# Side-chain changes in an antibody Fv against a Deinococcus N-acetyltransferase domain protein

The starting design was an antibody Fv modelled against an N-acetyltransferase domain-containing protein from Deinococcus, straddling a patch of helices, strands and loops. Every structure and outcome here was computed, and none was tested at the bench.

Target sequence: MYVGFLASTQGGEVVAGAGLLVLEWGPSRGDPQPYRARVVNIWTHPDWRRQGLAREGVLACLDAARQRGVTRLSLGTTAAAQGLYASLGFRGSATEMTLVL

Starting design: VH: DVQLQESGPSLVKPSQTLSLTCSVTGDVITWSAWSWIRKFPGNRLEYMGYVRINGGTDYNPSLKSRISITRDTSKNQYYLDLNSVTTEDTATYYCANTLGQYWGQGTLVTVSA VL: DIVLTQSPATLSVTPGNSVSLSCRASQSVDDYLHWYQQKSHESPRLLIKYADDRMSGIPSRFSGSGSGTDFTLSINSVETEDFGMYFCQQNLKYPFTFGGGTKLEIK

Predicted structure:
Amino acid sequence: MYVGFLASTQGGEVVAGAGLLVLEWGPSRGDPQPYRARVVNIWTHPDWRRQGLAREGVLACLDAARQRGVTRLSLGTTAAAQGLYASLGFRGSATEMTLVL
Amino acid sequence: DVQLQESGPSLVKPSQTLSLTCSVTGDVITWSAWSWIRKFPGNRLEYMGYVRINGGTDYNPSLKSRISITRDTSKNQYYLDLNSVTTEDTATYYCANTLGQYWGQGTLVTVSA
Amino acid sequence: DIVLTQSPATLSVTPGNSVSLSCRASQSVDDYLHWYQQKSHESPRLLIKYADDRMSGIPSRFSGSGSGTDFTLSINSVETEDFGMYFCQQNLKYPFTFGGGTKLEIK
């Protein structure tokens, strides 16, 4: 399931976005709720960057996940954004691996 | 253009609740988050907290048992309630957007008997 | 909390001279460091966002530099309208915090 958030001007121009992907993961040992979430599609229009919109988008995603009882979230980050996400409580993982086919 | 204006009492007695309103006009984006900041005598600034678009809040831990920031989106108004004030809460109170691009003019609130 | 230490507390300068104001953070704030000017009886005015990104309408004599823990606001050829208080502020980690300020005054 996808929950999207869009920021727009009063004139209706979309300037930023954030998304929360909620996945049925199944219960795991130590976490009986069956959902996990990934923050995706964090985007800011170039003319609106460096105004804190990425932070607000991620916080909206966290609030939405919390309302659904989700306790575990992930995201992919750029080097430039790592400090922000760390300040919000995200930690890097040495155990996640990816494959391009 | 975005304009902010604080309103509320200029004098509050100790132990009472300080209540302020921030009125916002102009072209704001839908993810605007609104902050309350205060300046004490002696030029010290304190970030009190803010309310996000979803109604979620972040409060300065030094104030979290006394502070409430709320909104009425139908009126484009944002509110500060600070409970159990003392003379040490005497300050100029500002509302601003969270990055600080837009500020109200500030309102001096004095707490005295 | 991240403590921002500004120095000097007061800086006296003759108009036309250049000055540098320092802000030091107690831990890294990356580039999430912003500079404000506040004149008597006015609201704070954002000068520089994200360490070095000068706001529209701010004169080019203002510039910011630094990252991590050490930041500088530079004012080349100070004008009489520049006198007032200068604050740094971080918004990387909540609670957001301000520095104690530097007063820029006429010598």

HC and LC mark the binder's heavy and light chains, each numbered sequentially rather than by an antibody scheme.

HC Trp31 lay across the target's strands and the helix carrying Leu53 and Gly57, while HC Thr30 hydrogen-bonded to the strand backbone. HC Arg52 formed a salt bridge with target Asp63. The light chain surrounded target Arg50: LC Asp31, Asp52 and Asp53 supplied salt bridges, and LC Lys49 and Tyr50 rested against it. CDR-L3 reached target Arg55 and Ser87.

Each candidate was built on and compared with the reference, meaning the best design up to that point.

## Candidate 1: HC I29N

With HC I29N in place, the binder was predicted to bind better, and this became the reference. In CDR-H1, isoleucine had touched target Ser8, Thr9, Trp48 and Leu53, whereas asparagine kept only Trp48. A polar amide may have suited this partly polar edge, but the contacts alone did not explain the gain.

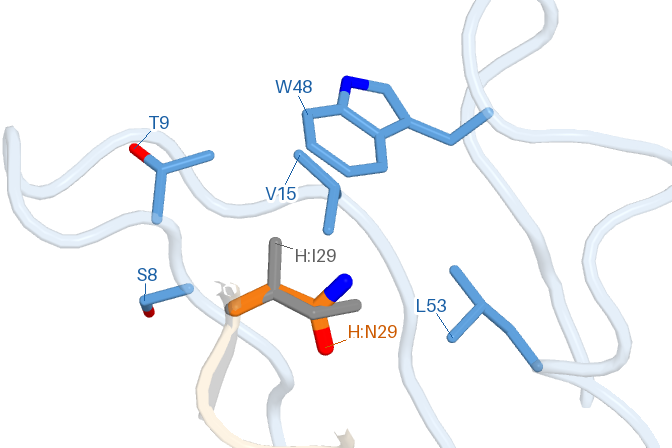
HC I29N near target Ser8, Thr9, Trp48 and Leu53, with the old side chain gray, the new one orange and target residues blue. These views use one predicted model apiece and draw its polar contacts as dashes; a bond that most other predictions lack is treated as absent in the text.

## Candidate 2: HC G26P

Here's what HC G26P did: it lowered predicted affinity, so glycine stayed. Its backbone hydrogen bond to target Gln10 disappeared, and further along CDR-H1, HC Asp27 left target Gln10, HC Asn29 left target Trp48, and HC Thr30 lost its backbone pairing with target Ser8. Proline's restricted backbone probably reshaped the loop.

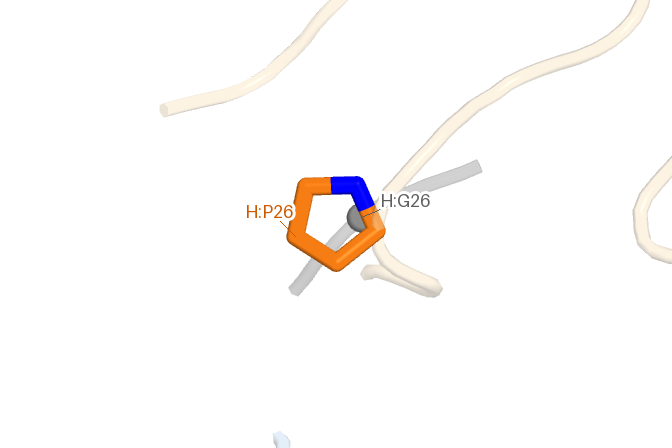
HC G26P, with no target residue near enough to be drawn.

## Candidate 3: LC Y50V

Introducing LC Y50V sharply decreased predicted affinity, and the change was dropped. The CDR-L2 tyrosine had lain against target Arg50 and hydrogen-bonded to both that residue and the backbone of target Gly52. The valine variant could not be placed reliably. A short, branched side chain presumably could not replace the broad face that a ring offers arginine.

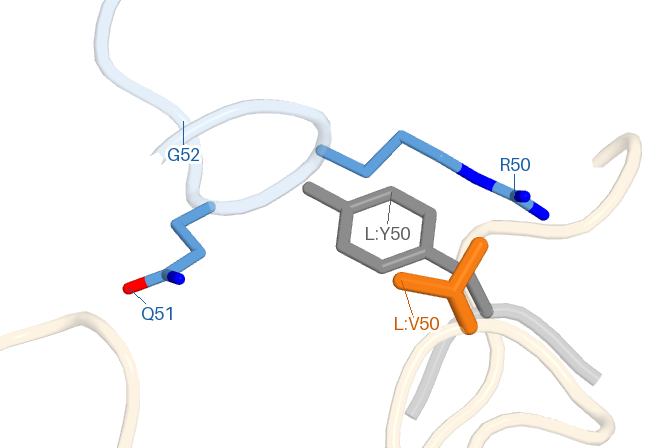
LC Y50V beside target Arg50, Gln51 and Gly52.

## Candidate 4: HC N29D

With HC N29D, the binder was expected to bind worse, so asparagine was retained. Where asparagine had rested on target Trp48, aspartate only grazed Ser8, Thr9 and Trp48. HC Thr30 also lost its packing against target Ser8, although CDR-L3 gained contacts with target Leu84 and Ser87. Since the two side chains are similar in size, the negative charge was the likely problem.

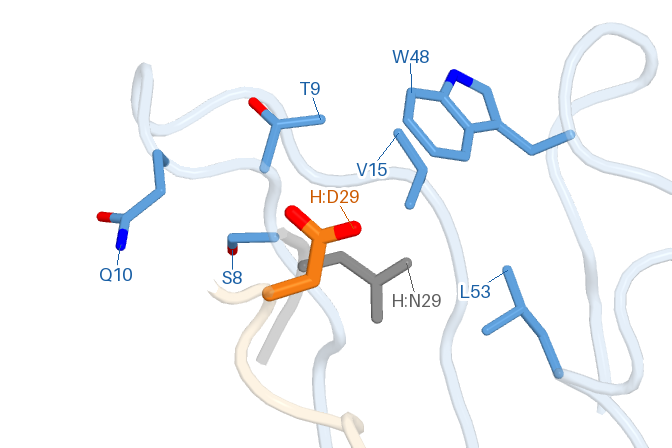
HC N29D among target Ser8, Thr9, Gln10 and Trp48.

## Candidate 5: HC W31F and HC R52Y

Together, HC W31F and HC R52Y lowered predicted affinity a great deal, and neither was kept. Tryptophan had covered a wide patch and hydrogen-bonded to the backbone of target Leu6, while the CDR-H2 arginine had touched target Leu59 and paired with Asp63. No dependable binding arrangement emerged, and this candidate alone could not separate the smaller ring from the missing charge.

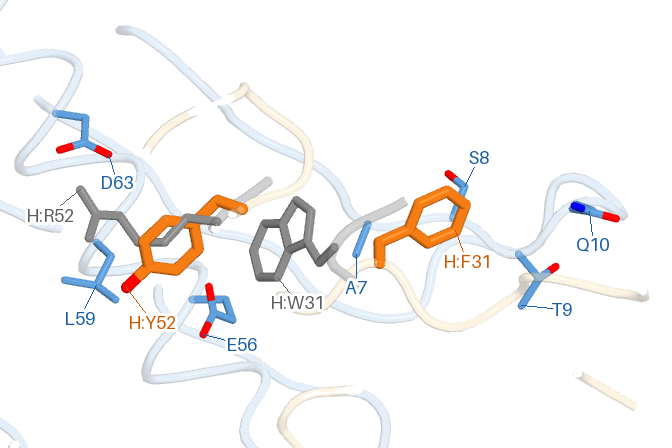
HC W31F and HC R52Y laid onto the reference's pose, near target Ala7, Ser8, Glu56, Leu59 and Asp63.

## Candidate 6: HC L99Y and LC K93Y

Introducing HC L99Y and LC K93Y increased predicted affinity, and both entered the reference. In CDR-H3, leucine had contacted only target Gln51. Tyrosine also reached Gly52, Arg55 and Glu56, hydrogen-bonding to the last. In CDR-L3, LC Tyr93 settled against target Ser87, which lysine had merely brushed.

HC Gln101 gained a hydrogen bond to target Gln51, while LC Tyr50 lost its bond to target Gly52. The rings plausibly covered the helices more fully, but neither change could be credited separately.

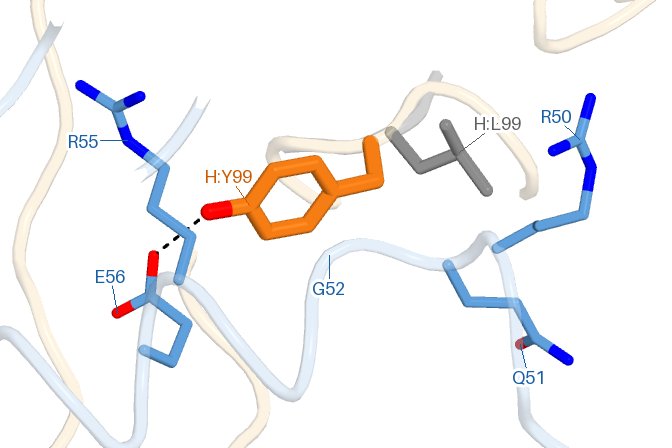
HC L99Y with target Arg50, Gln51, Gly52, Arg55 and Glu56.

## Candidate 7: HC R52V and LC L92S

With HC R52V and LC L92S in place, predicted binding was far worse, and both were discarded. The arginine had bridged to target Asp63, despite lying near the like-charged Arg66. The leucine had touched target Ser87, its backbone bonding to Arg55 and Ser87. The variant's placement was uncertain. A second large drop involving HC Arg52 suggested that its salt bridge mattered, though again another change came with it.

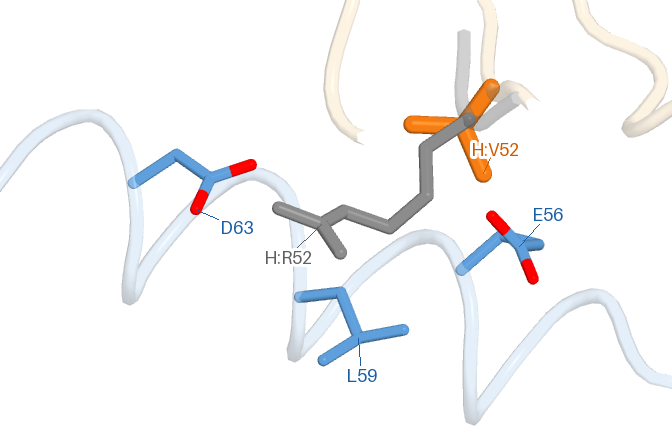
HC R52V superimposed on the reference's pose, beside target Glu56, Leu59 and Asp63.

## Candidate 8: LC D30N

Here's what LC D30N did: it kept predicted affinity about the same, and the reference stood. Both aspartate and asparagine only skimmed target Gly83, so the charge at this peripheral CDR-L1 position seemed to matter little.

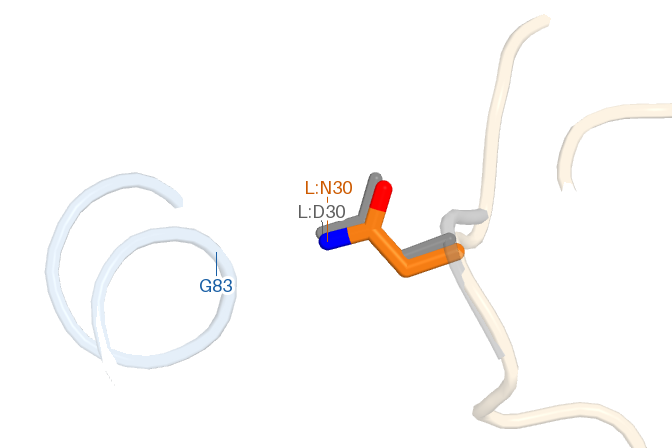
LC D30N next to target Gly83.

## Candidate 9: LC Y50W

Introducing LC Y50W left predicted affinity essentially unchanged, so tyrosine stayed. Tryptophan still lay against target Arg50 and added Gln51, but lacked the backbone hydrogen bond to Arg50. Packing gained by HC Arg52 and LC Asp53 came alongside HC Tyr99 losing its contact with target Arg55 and its bond to Glu56. Set beside the valine result, this suggested that either large aromatic ring could serve.

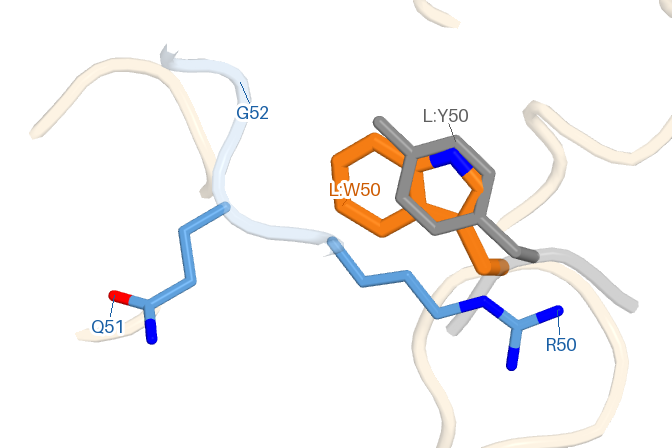
LC Y50W alongside target Arg50, Gln51 and Gly52.

## Candidate 10: LC L92F

Carrying LC L92F, the binder was modelled as binding worse, and leucine was kept. Phenylalanine held on to target Ser87 and added Gly83, and LC Tyr32 gained a bond to the backbone of target Leu84. However, the changed residue's backbone hydrogen bond to target Arg55 was lost. Fitting the ring may have shifted CDR-L3 at a cost the extra contacts did not repay.

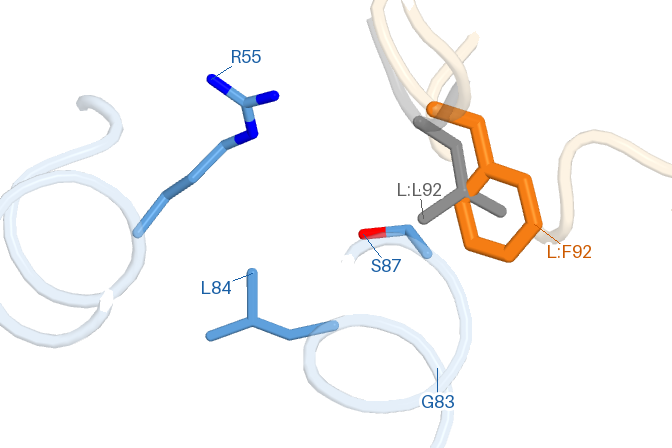
LC L92F with target Arg55, Gly83, Leu84 and Ser87.

## Candidate 11: HC G26N and HC W31F

The pair HC G26N and HC W31F kept predicted affinity roughly level and was not adopted. Glycine had grazed target Gln10, and asparagine found no lasting contact. Phenylalanine lacked tryptophan's hydrogen bond to target Leu6 and sat differently, against Ala7, Ser8, Val15, Trp48 and Leu53. CDR-H2 gained contacts with target Glu56 and Ala60, perhaps compensating.

Phenylalanine was therefore tolerable in this setting, which pointed toward HC R52Y as the trouble in candidate 5 without proving it.

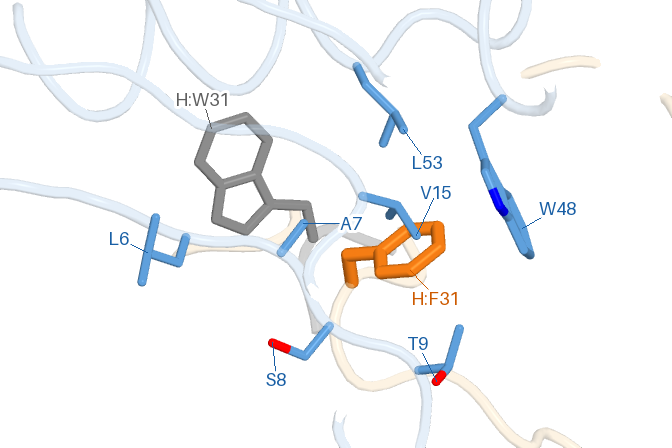
HC W31F among target Leu6, Ala7, Ser8, Val15, Trp48 and Leu53.

## Candidate 12: HC G26K

Introducing HC G26K made no clear difference to predicted affinity, and glycine remained. Lysine made fuller contact with target Gln10, while HC Arg52 picked up target Glu56 and no longer sat close to Arg66. The position evidently had room for a side chain, supporting a backbone explanation for the proline result.

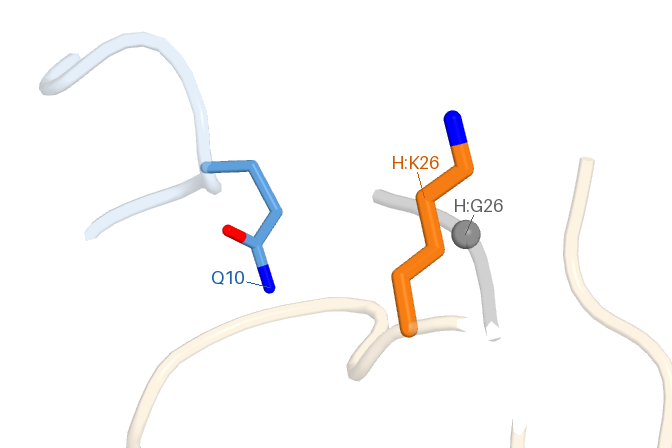
HC G26K beside target Gln10.

## Candidate 13: LC K49E

With LC K49E in place, the binder was predicted to bind far worse, so lysine stayed. This framework residue had leaned on target Arg50 and hydrogen-bonded to its backbone. The glutamate variant yielded no trustworthy pose. An acid near arginine can look attractive, but glutamate cannot donate that hydrogen bond, and it probably crowded more negative charge beside the light chain's aspartates.

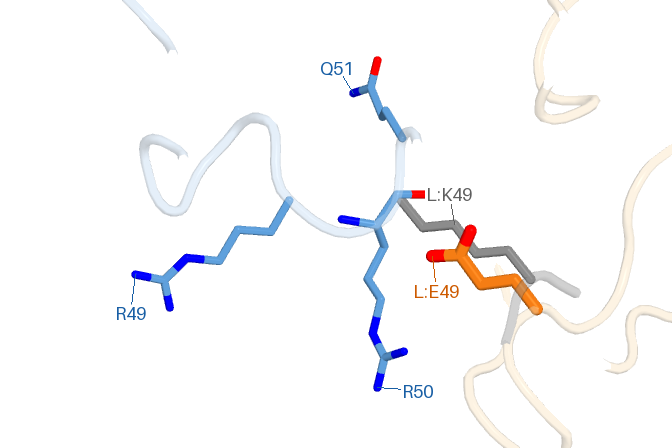
LC K49E near target Arg49, Arg50 and Gln51.

## Candidate 14: HC V28P

Here's what HC V28P did: it left computed affinity about where it was, and it was not carried forward. Valine had skimmed target Ser8, Thr9 and Gln10. Proline rested on target Trp48, and HC Asp27 gained a backbone bond to target Gln10. CDR-H1 apparently accepted proline here more readily than in place of HC Gly26.

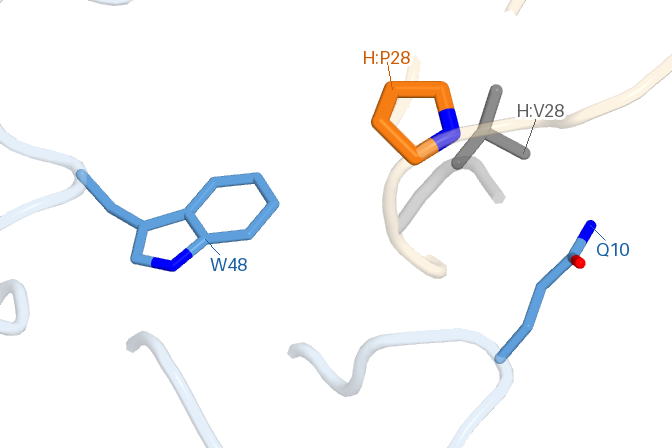
HC V28P with target Gln10 and Trp48.

## Candidate 15: HC I53F

Introducing HC I53F increased predicted affinity, making this the new reference. The CDR-H2 isoleucine had hardly reached target Glu56 and Ala60, whereas phenylalanine sat against both. HC Arg52 also gained contact with target Glu56, while HC Tyr99 lost target Arg55. Glu56 and Ala60 lie about a helical turn apart, and the small alanine plausibly left room for a ring on that face.

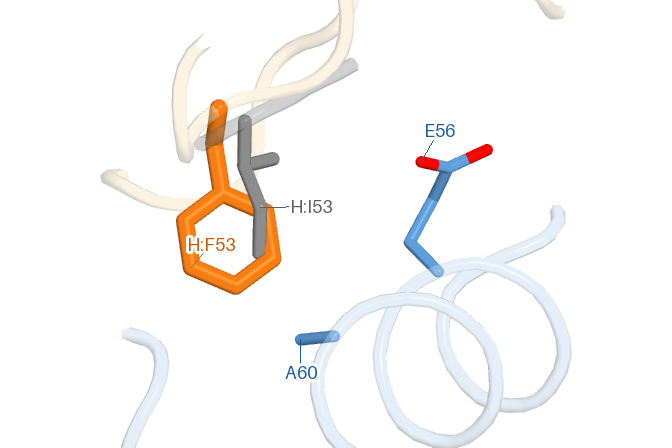
HC I53F beside target Glu56 and Ala60.

## Candidate 16: HC T30S

With HC T30S, the binder was expected to bind about as well, and threonine was retained. Serine gave up the packing against target Ser8 but preserved the hydrogen bonding to its backbone, from both main chain and side chain. Threonine's methyl group thus appeared dispensable.

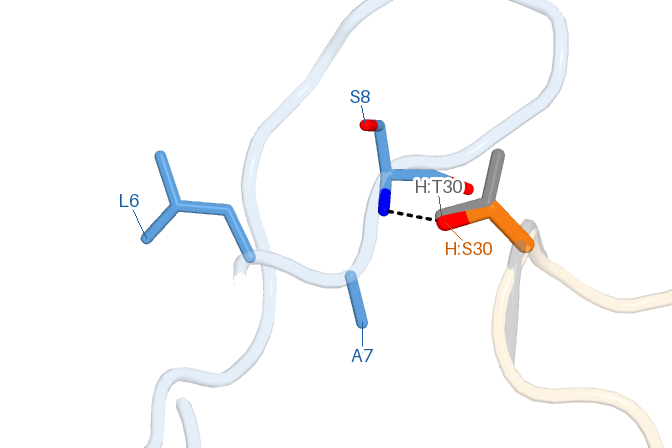
HC T30S along target Leu6, Ala7 and Ser8.

## Candidate 17: HC T30I and LC F96Y

Combined, HC T30I and LC F96Y lowered predicted affinity steeply, and neither was kept. Isoleucine touched target Ala7 but lost threonine's hydrogen bonds to Ser8. In CDR-L3, tyrosine scarcely met target Arg55, where phenylalanine had packed. Contacts elsewhere with target Trp48, Arg50 and Glu56 also went. Given the serine result, losing the HC Thr30 hydroxyl was a plausible cause, but the light-chain change could have contributed too.

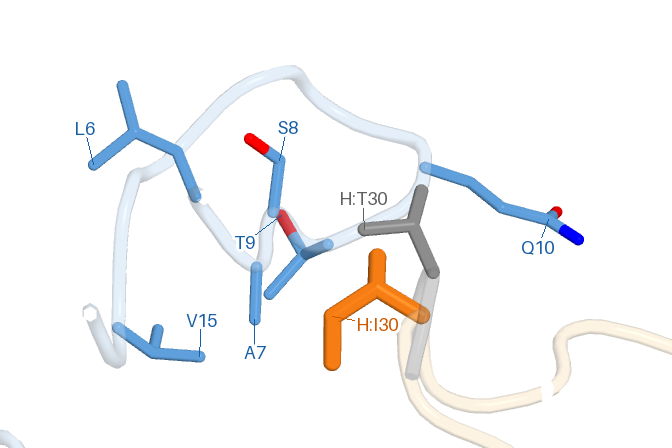
HC T30I near target Leu6, Ala7, Ser8 and Val15.

## Candidate 18: HC D58S

Introducing HC D58S left predicted affinity much the same, and the reference held. The CDR-H2 aspartate had only brushed target Leu59, and serine made no consistent contact, so there was probably little to lose.

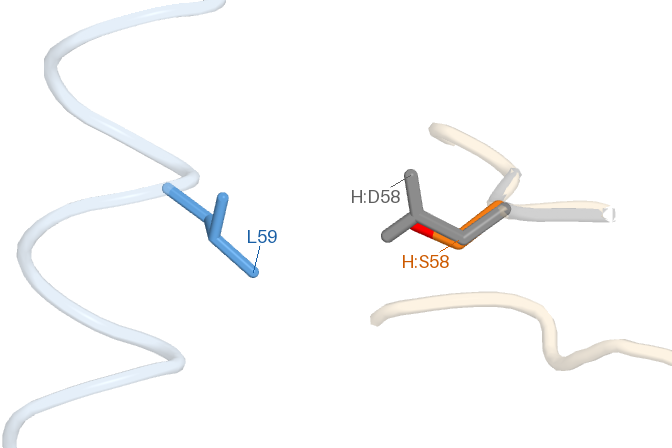
HC D58S with target Leu59.

## The final design

The best design overall was candidate 15, carrying HC I29N, HC I53F, HC L99Y and LC K93Y. It was predicted to bind far better than the start, with moderate confidence in the modelled interface.

Final sequence: VH: DVQLQESGPSLVKPSQTLSLTCSVTGDVNTWSAWSWIRKFPGNRLEYMGYVRFNGGTDYNPSLKSRISITRDTSKNQYYLDLNSVTTEDTATYYCANTYGQYWGQGTLVTVSA VL: DIVLTQSPATLSVTPGNSVSLSCRASQSVDDYLHWYQQKSHESPRLLIKYADDRMSGIPSRFSGSGSGTDFTLSINSVETEDFGMYFCQQNLYYPFTFGGGTKLEIK

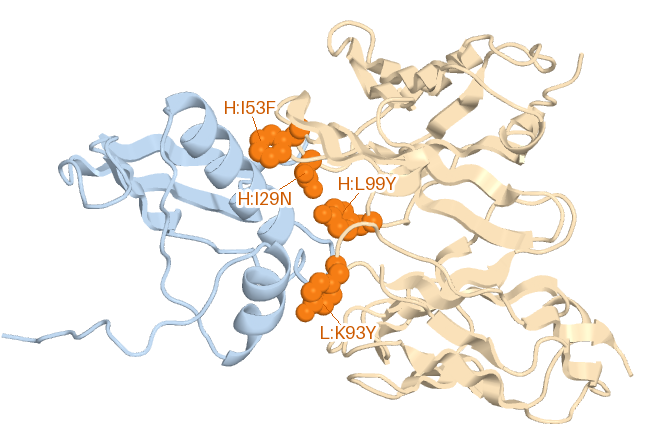
The whole final complex, with the target pale blue, the binder pale orange and side chains that differ from the start as orange spheres.

## What this target wants from a binder

At the target's strands, the predictions favored a small hydroxyl side chain at HC 30 to bond with target Ser8, and an aromatic at HC 31, where tryptophan was kept and phenylalanine was tolerated in one pairing. At HC 29, neutral asparagine outranked both isoleucine and aspartate.

Around target Arg50, they favored lysine over glutamate at LC 49 and a large aromatic at LC 50. The surrounding LC aspartates made salt bridges in both the starting and final designs, though those residues were never varied.

Along the helices, they favored phenylalanine at HC 53 and, as a pair, tyrosines at HC 99 and LC 93. Leucine at LC 92 preserved backbone bonding to target Arg55. HC Arg52 looked worth keeping opposite target Asp63, although that evidence came only from double changes.

The single changes to avoid were proline at HC 26, an acid at HC 29 or LC 49, valine at LC 50 and phenylalanine at LC 92. HC T30I with LC F96Y was also strongly disfavored. Extra contact at the rim, as at HC 26 and HC 28, brought no clear predicted benefit.